User: The target is a DUF6508 domain-containing protein from Bacillota, possibly one domain of it: MNYSETVQRFIKNVYTFAEQHQELELTRYREILKENGIEGELNDIENLDISNLNVQCVLALIMGVVRAERFCEGAILGSFKSGAILKWLERLKNLDV

The starting binder is a nanobody: QVQLQESGGGLVQPGGSLRLSCAASGRDVSRGIMSWFRQAPGKEREFVATAGDILDFLFYADSVQGRFTVSRDNAKNTVYLQMNSLKPEDTAVYYCAIRFLLPGGGSEMYWGQGTQVTVSS

Predicted complex (target, then binder):
């Protein structure tokens, strides 16, 4: 169960961040993604061009993967292996989050 | 130009500990995500851990979870790997890497020279 500790820590940190930044309204991540034209399954978004997405939208992508873990075990690990999570975190660093 | 300098490798007995360091220098290194990899003789390079300062993203390979701890000092652009309960299977050259998002949406990865860790009686 080595993945579960790392995955649970990441989940906790994402929710803690969302609580600390309620102005970003990350509980509305589905609506945020939809408003930015992002729809489809997790595998469909792994190669998404994120270069023009703002902080709120990139965090909504991350929230989407975190919430998907409840229904599809391994969603977070899969997004790490594909490079999607790392790409999204890199975008956040470039936006000085 | 990005440069990575690893240090802290050496010879240690099974059950022992070592702390590796990797200092990044060069343009825009504060914007990169740093990770550790390792390569044992005759094997492919494998992921060990990622040190993320965004969302405190800490990801570990299964083989090191619970024994290794990664951390980052952002002021120094330095990542550390604390390796506890070392096993002979941990013997490898340990590489530091930094990954950047490039203009145009791609990413690029830079590697250090590596530091040897040997776990043997």
């Amino acid at each position: 169960m080595n993945y579960s500790e790392t995955v649970q820590r990441f989940i906790k940190n994402v929710y803690t961040f969302a609580e600390q930044h309620q102005e970003l309204e990350l509980t509305r991540y589905r609506e945020i993604l939809k408003e930015n034209g992002i729809e489809g399954e997790l595998n469909d978004i792994e190669n998404l061009d994120i270069s023009n997405l703002n902080v709120q939208c990139v965090l909504a992508l991350i929230m989407g993967v975190v919430r998907a873990e409840r229904f599809c075990e391994g969603a977070i690990l899969g997004s790490f292996k594909s490079g999607a999570i790392l790409k999204w975190l890199e975008r956040l660093k470039n936006l000085d989050v | 130009q990005v440069q990575l300098q690893e240090s802290g490798g050496g010879l240690v007995q099974p059950g022992g500990s070592l702390r590796l360091s990797c200092a990044a220098s060069g343009r825009d290194v504060s914007r990169g995500i740093m990770s550790w990899f390792r390569q044992a003789p005759g094997k492919e390079r494998e992921f060990v851990a990622t040190a993320g300062d965004i969302l405190d993203f800490l990801f570990y390979a299964d083989s090191v979870q619970g024994r290794f701890t990664v951390s980052r000092d952002n002021a120094k652009n330095t990542v550390y790997l604390q390796m506890n309960s070392l096993k002979p299977e941990d013997t490898a050259v340990y590489y530091c890497a930094i990954r950047f998002l490039l203009p145009g949406g791609g990413s690029e990865m830079y590697w250090g020279q590596g530091t040897q860790v040997t776990v043997s009686s």

Where is the site?

Advisor: It is a mostly helical surface, including target Arg9 to Phe17 and Ile76 to Asn94. All structures and binding outcomes here are computed predictions, not measurements. Mutations are always in the nanobody, numbered sequentially along its chain. The starting design, our first reference, has no reliable pose.

User: Is the binder predicted to attach better after R31K, G52V and I54V?

Advisor: Yes, far better, and this becomes the reference. A defined pose appears, with CDR2's Val52 against target Leu89, and Val54 against target Leu89, Leu92 and Lys93. Lys31 in CDR1 only grazes the target. Compact hydrophobic side chains plausibly suit these leucines, but no single mutation can be credited.

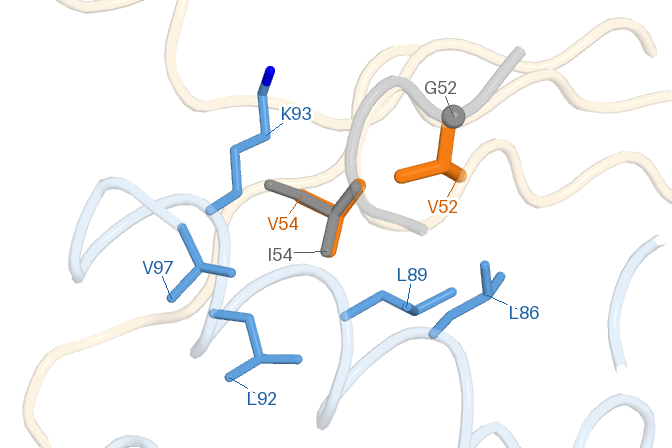
I54V and G52V near target Leu89, Leu92 and Lys93, with old side chains gray, new ones orange and target residues blue. Throughout, dashed lines are the polar contacts of just the one model drawn; the text follows the consensus of the predictions, so the two can differ.

User: Assume K31W, D56N and F57M are introduced. Is binding predicted to drop?

Advisor: Yes, sharply, leaving no reliable pose. In the reference's CDR2, Asp56 makes a backbone hydrogen bond to target Arg9, and Phe57 nestles among target Phe10, Phe80, Ile85, Leu86 and Leu89. Flexible methionine may fill that hydrophobic patch less well than a ring.

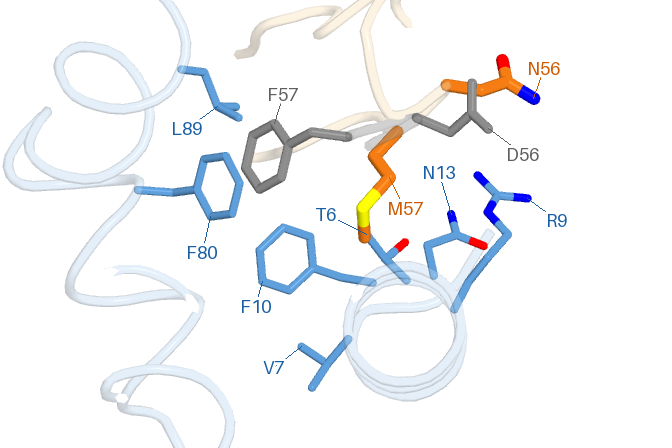
F57M and D56N near target Arg9, Phe10 and Phe80.

User: Do S30G, L55Y and F57V strengthen the hold?

Advisor: No, predicted binding is far weaker, with no dependable pose. CDR1's Ser30 had a backbone hydrogen bond to target Lys93, and CDR2's Leu55 lay against target Phe10, Val14, Phe17 and Ile62. Tyrosine may crowd that spot, while valine probably underfills Phe57's.

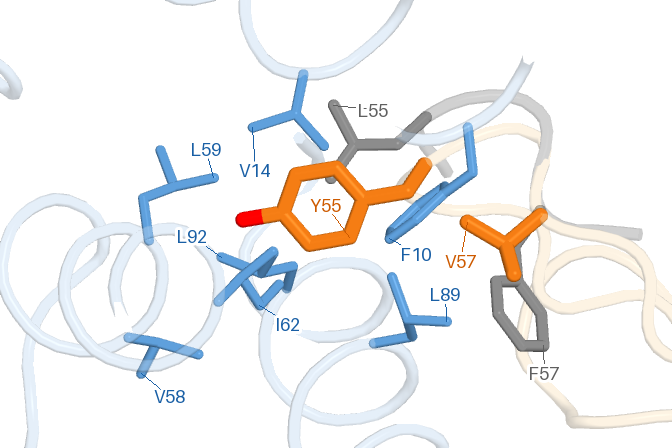
L55Y and F57V laid onto the reference pose, near target Phe10, Val14 and Ile62.

User: Does the binder attach better with K31R, D56N and R99F?

Advisor: No, it is predicted to attach far less well, and the pose is unresolved. Arg99 in CDR3 formed a salt bridge with target Glu90, which phenylalanine cannot do, though the other mutations may share responsibility.

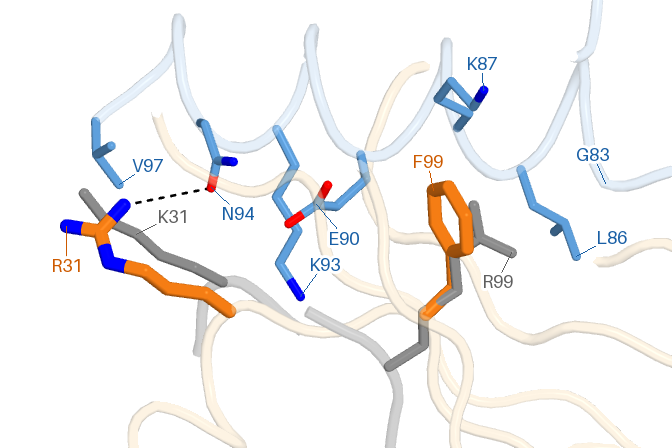
R99F and K31R near target Glu90, Lys93 and Asn94.

User: With D28G, I33V and S107A, is binding predicted to fall?

Advisor: No, it is predicted to rise, and this variant is the new reference. In CDR1, Ile33 touched target Leu86, Leu89 and Glu90, whereas the smaller Val33 keeps only Glu90. Binder Arg99 gains packing against that glutamate, and binder Leu101 loses a backbone hydrogen bond to it. Positions 28 in CDR1 and 107 in CDR3 make no lasting contact before or after. The contacts don't readily explain the gain.

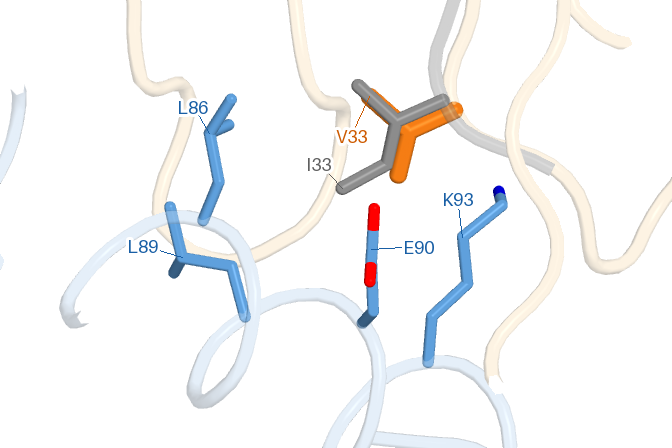
I33V near target Leu86, Leu89 and Glu90.

User: Do D53S, F57L and L101W tighten binding?

Advisor: No, modelled binding is far weaker, without a credible pose. Serine cannot keep the salt bridge from CDR2's Asp53 to target Lys93, and leucine removes the ring at 57. Tryptophan also adds bulk where CDR3's Leu101 rested on target Glu90 and Arg91.

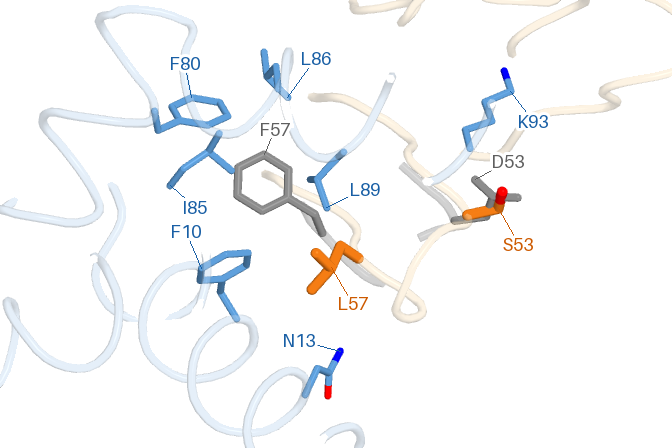
F57L and D53S near target Phe10, Phe80 and Lys93.

User: Is attachment better after L58P, F59Y and R99K?

Advisor: No, it is predicted to be far worse, with no settled pose. In CDR2, Leu58 leaned on target Arg9, and Phe59 on target Tyr3, Leu77 and Phe80. Proline may distort the loop, and tyrosine's hydroxyl may suit those hydrophobic neighbours poorly.

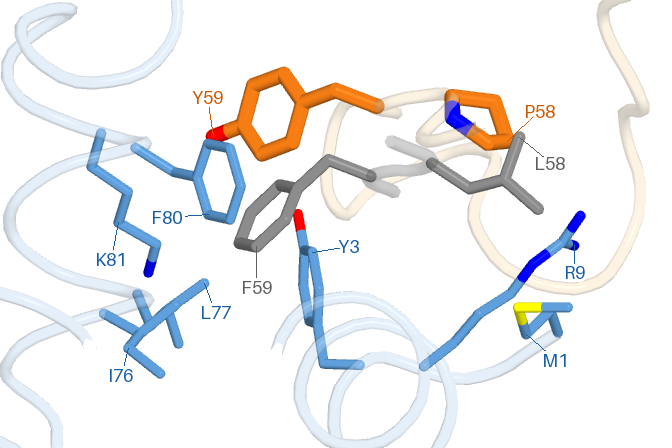
F59Y and L58P near target Tyr3, Arg9 and Phe80.

User: Suppose K31R, D56N and R99K go in. Does predicted binding drop?

Advisor: Yes, it drops, although a pose survives. Lys99 preserves the salt bridge to target Glu90, but two others disappear. In the current reference, Lys31 pairs with target Asp96 and Asp56 with target Arg9. Arg31 instead rests on target Asn94, and neutral Asn56 only brushes target Asn13. Binder Phe47 and Thr50 also leave target Phe80. Even conservative swaps can apparently cost useful charge pairs.

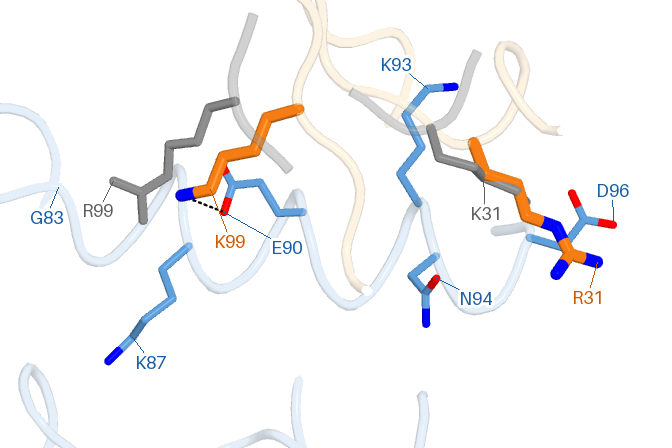
K31R and R99K near target Glu90, Asn94 and Asp96.

User: Do D56S, F59L and G105L strengthen binding?

Advisor: No, computed binding is much weaker, and no pose is reliable. Serine lacks Asp56's charge for target Arg9, and leucine lacks Phe59's aromatic face. Gly105 in CDR3 only skimmed target Ser51.

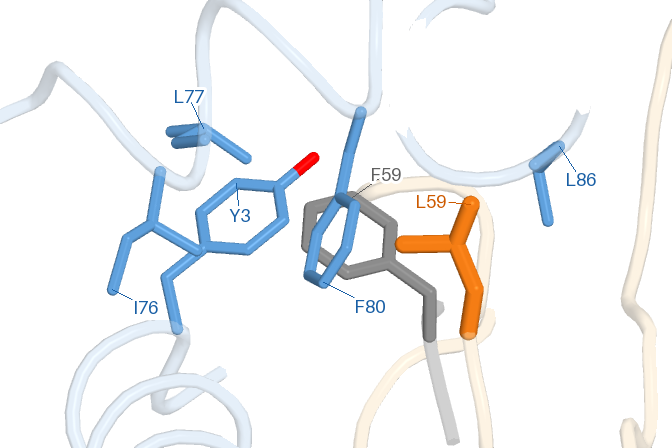
F59L near target Tyr3, Leu77 and Phe80.

User: Does the binder attach better after V54L, L101P and G105E?

Advisor: No, it is predicted to attach less well. Leu54 keeps Val54's contacts with target Leu89, Leu92 and Val97 but loses Lys93. Pro101 gives up Leu101's packing and just grazes target Glu90 and Asn94, while Glu105 finds no stable partner. Binder Phe47 and Thr50 again leave target Phe80, suggesting that the interface shifts.

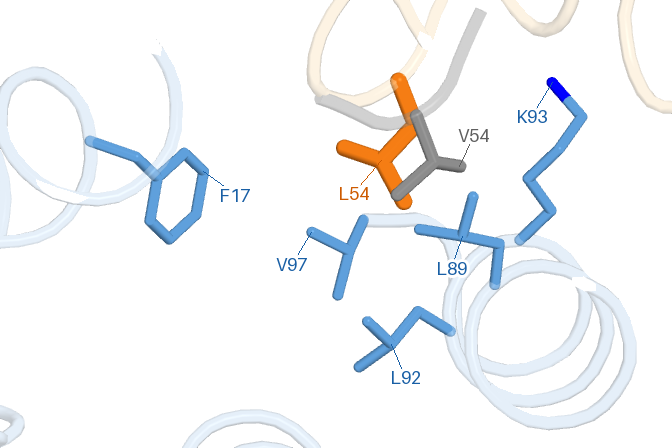
V54L near target Leu89, Leu92, Lys93 and Val97.

User: Assume D53N, L55I and D56S. Is binding expected to decline?

Advisor: Yes, steeply, with no trustworthy pose. CDR2 loses both charges that paired with target Lys93 and Arg9. Isoleucine keeps Leu55's hydrophobicity but branches closer to the backbone, which may alter the fit.

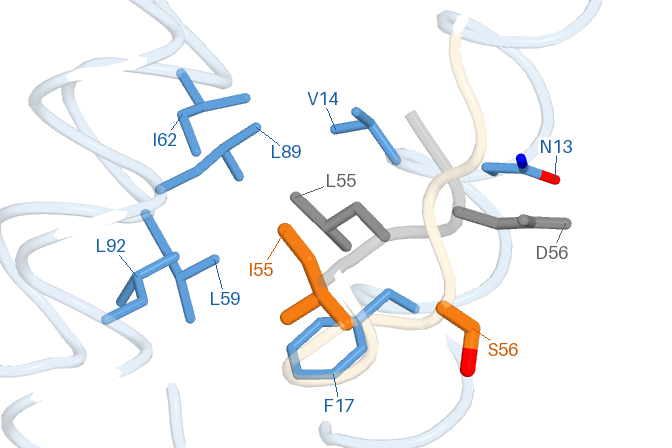
L55I and D56S near target Asn13, Val14 and Phe17.

User: Do V33K, L55M and L101D improve the grip?

Advisor: No, the predicted grip is far weaker and the pose uncertain. Val33 and Leu101 both packed against target Glu90. Lysine may be too long at 33, aspartate at 101 could repel the glutamate, and methionine changes the shape of the hydrophobic contact at 55.

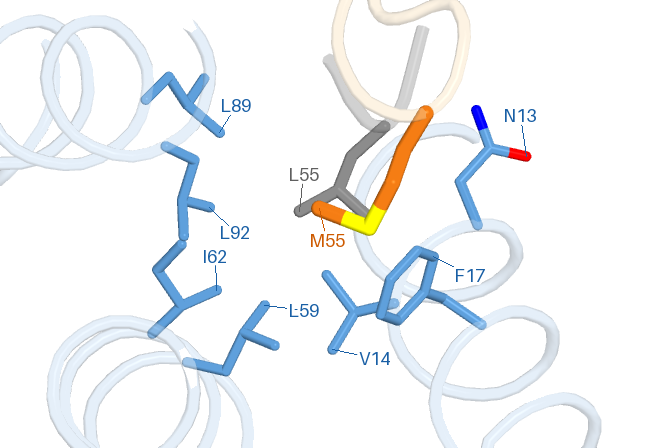
L55M near target Val14, Phe17 and Ile62.

User: Is attachment better with K31G, V33Q and L55R?

Advisor: No, it is predicted to be much poorer, with no clear pose. Glycine cannot bridge to target Asp96, and glutamine is longer and more polar than Val33. Arginine brings a charge to Leu55's hydrophobic surroundings, probably at a cost.

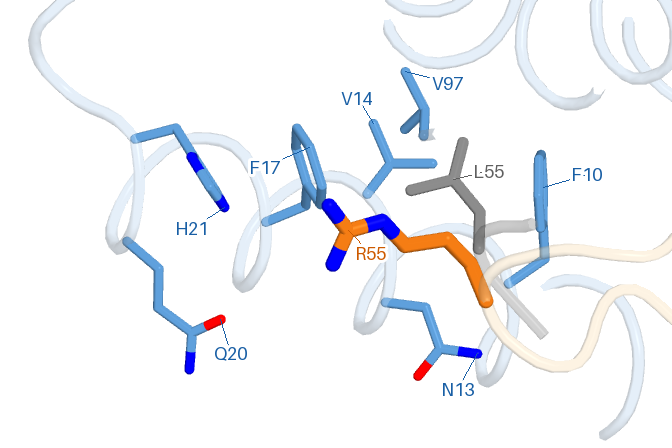
L55R laid onto the reference pose, near target Phe10, Val14 and Phe17.

User: If K31Y, D56S and F57W are introduced, does predicted binding drop?

Advisor: Yes, heavily, and no convincing pose remains. The charges for target Asp96 and Arg9 are both removed. Tryptophan may be too large for Phe57's place, but those losses obscure its own effect.

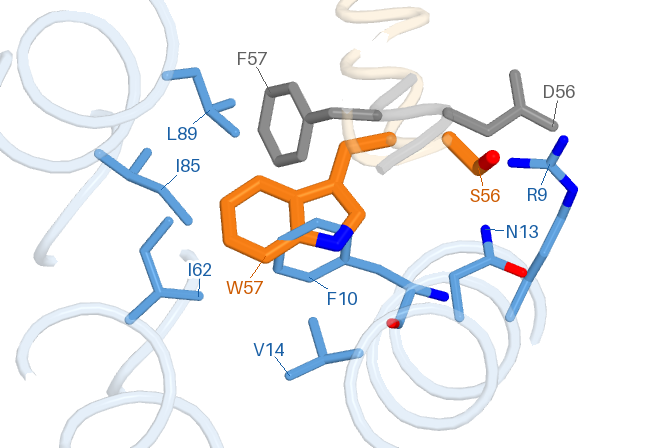
F57W and D56S laid onto the reference pose, near target Arg9, Phe10 and Leu89.

User: Do V52I, D56P and G104L strengthen the hold?

Advisor: No, the modelled hold is far weaker, without a defined pose. Isoleucine adds bulk where Val52 met target Leu89, as does leucine where CDR3's Gly104 brushed target Ser51. Proline removes Asp56's charge and restricts a backbone that hydrogen-bonded to target Arg9.

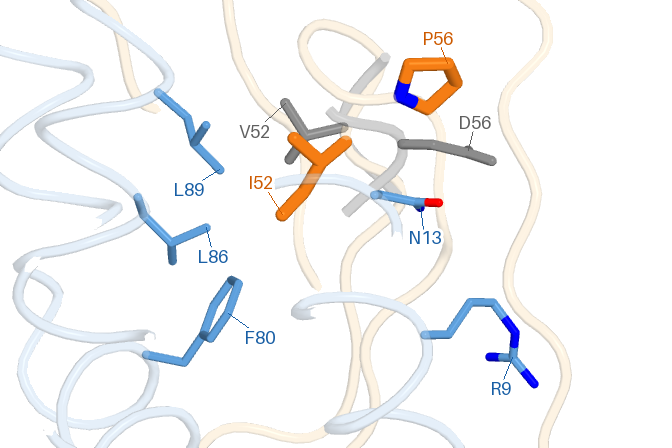
V52I and D56P near target Arg9 and Leu89.

User: Does the binder attach better after S30G, D56N and G105Y?

Advisor: No, it is predicted to attach far less well, though it keeps a pose. Gly30 retains the backbone hydrogen bond to target Lys93, and Tyr105 reaches target Asp49. However, Asn56 again abandons target Arg9, binder Leu58 loses that residue too, and binder Phe57 loses target Leu86. This suggests Asp56 helps seat CDR2.

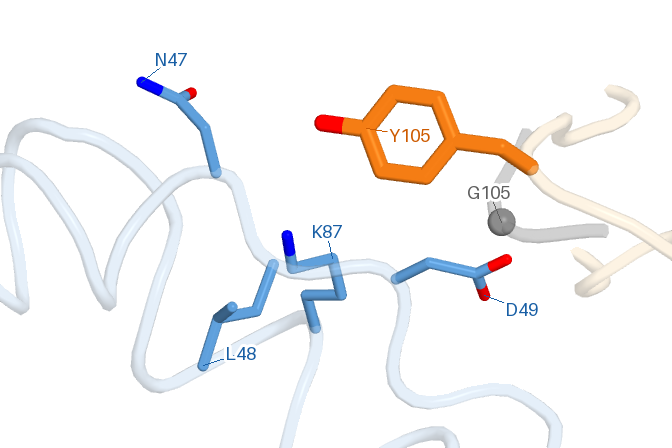
G105Y near target Asp49 and Lys87.

User: Assume V52A, D56S and G105T. Is binding predicted to fall?

Advisor: Yes, a long way, with no reliable pose. Alanine offers target Leu89 less surface than Val52, and serine again cannot form the salt bridge to target Arg9. Thr105 replaces a glycine that had little contact.

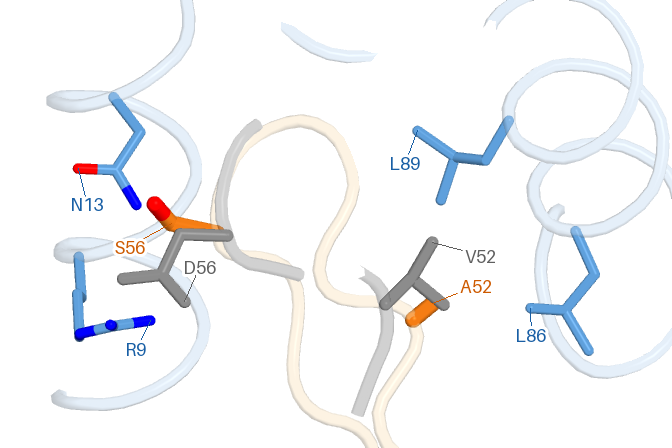
D56S and V52A laid onto the reference pose, near target Arg9 and Leu89.

User: Do S30I, F59H and R99E strengthen binding?

Advisor: No, predicted binding weakens, though a pose persists. Ile30 keeps the backbone bond to target Lys93. His59 retains target Phe80 and picks up Lys81, but loses Tyr3 and Leu77. Glu99 turns a salt bridge with target Glu90 into a likely repulsion. A new bridge from binder Asp62 to target Lys81 apparently doesn't compensate.

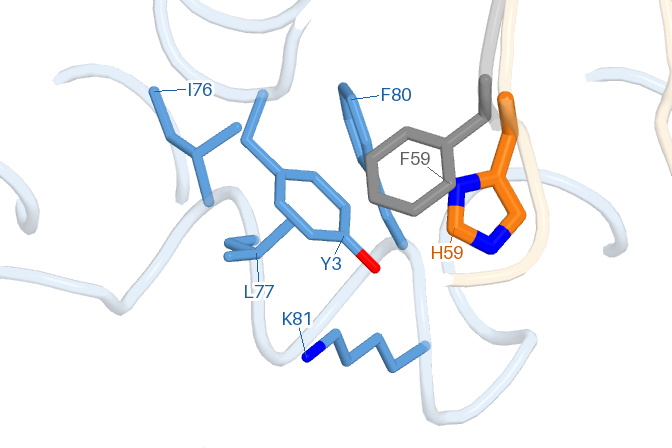
F59H near target Tyr3, Leu77, Phe80 and Lys81.

User: Is attachment better after G32Q, L55Y and F57N?

Advisor: No, it is predicted to be far worse, with the pose undetermined. CDR1's Gly32 only skimmed target Lys93. The likelier trouble is in CDR2, where bulky tyrosine and polar asparagine replace two side chains that fitted hydrophobic surfaces.

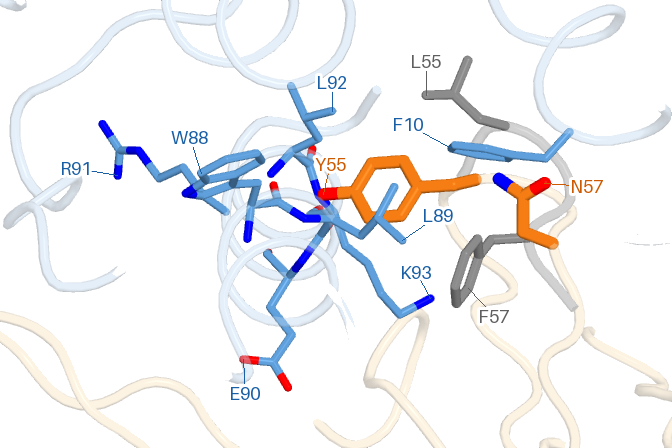
L55Y and F57N laid onto the reference pose, near target Phe10, Leu89 and Leu92.

User: Which design is best overall?

Advisor: The one carrying R31K, G52V and I54V together with D28G, I33V and S107A. It is predicted to bind far better than the start, with a confidently modelled interface: QVQLQESGGGLVQPGGSLRLSCAASGRGVSKGVMSWFRQAPGKEREFVATAVDVLDFLFYADSVQGRFTVSRDNAKNTVYLQMNSLKPEDTAVYYCAIRFLLPGGGAEMYWGQGTQVTVSS

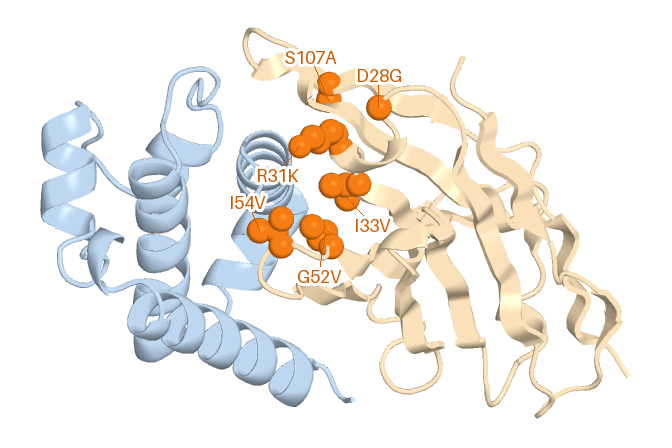
The final complex, with the target pale blue, the binder pale orange and side chains that differ from the start as orange spheres.

User: What does this target want from a binder?

Advisor: The predictions favor a hydrophobic CDR2 bordered by charge pairs. The binder's Leu55 and Phe57 cover the patch around target Phe10, its Val52 and Val54 meet target Leu89, and its Phe59, Thr50 and framework Phe47 gather on target Phe80.

Around these, they favor aspartates at 53 and 56 for target Lys93 and Arg9, lysine at 31 for target Asp96, and a positive side chain at 99 for target Glu90. Binder Val33 and Leu101 also pack against that glutamate, while framework Gln65 and Gly66 hydrogen-bond near the target's N-terminus.

They disfavor removing those charges or reshaping positions 55, 57 and 59. Every variant that changes Leu55 or Phe57 loses a reliable pose, and every one that changes Asp56 has weaker predicted binding. Since mutations always come in threes, these preferences for individual positions remain inferences.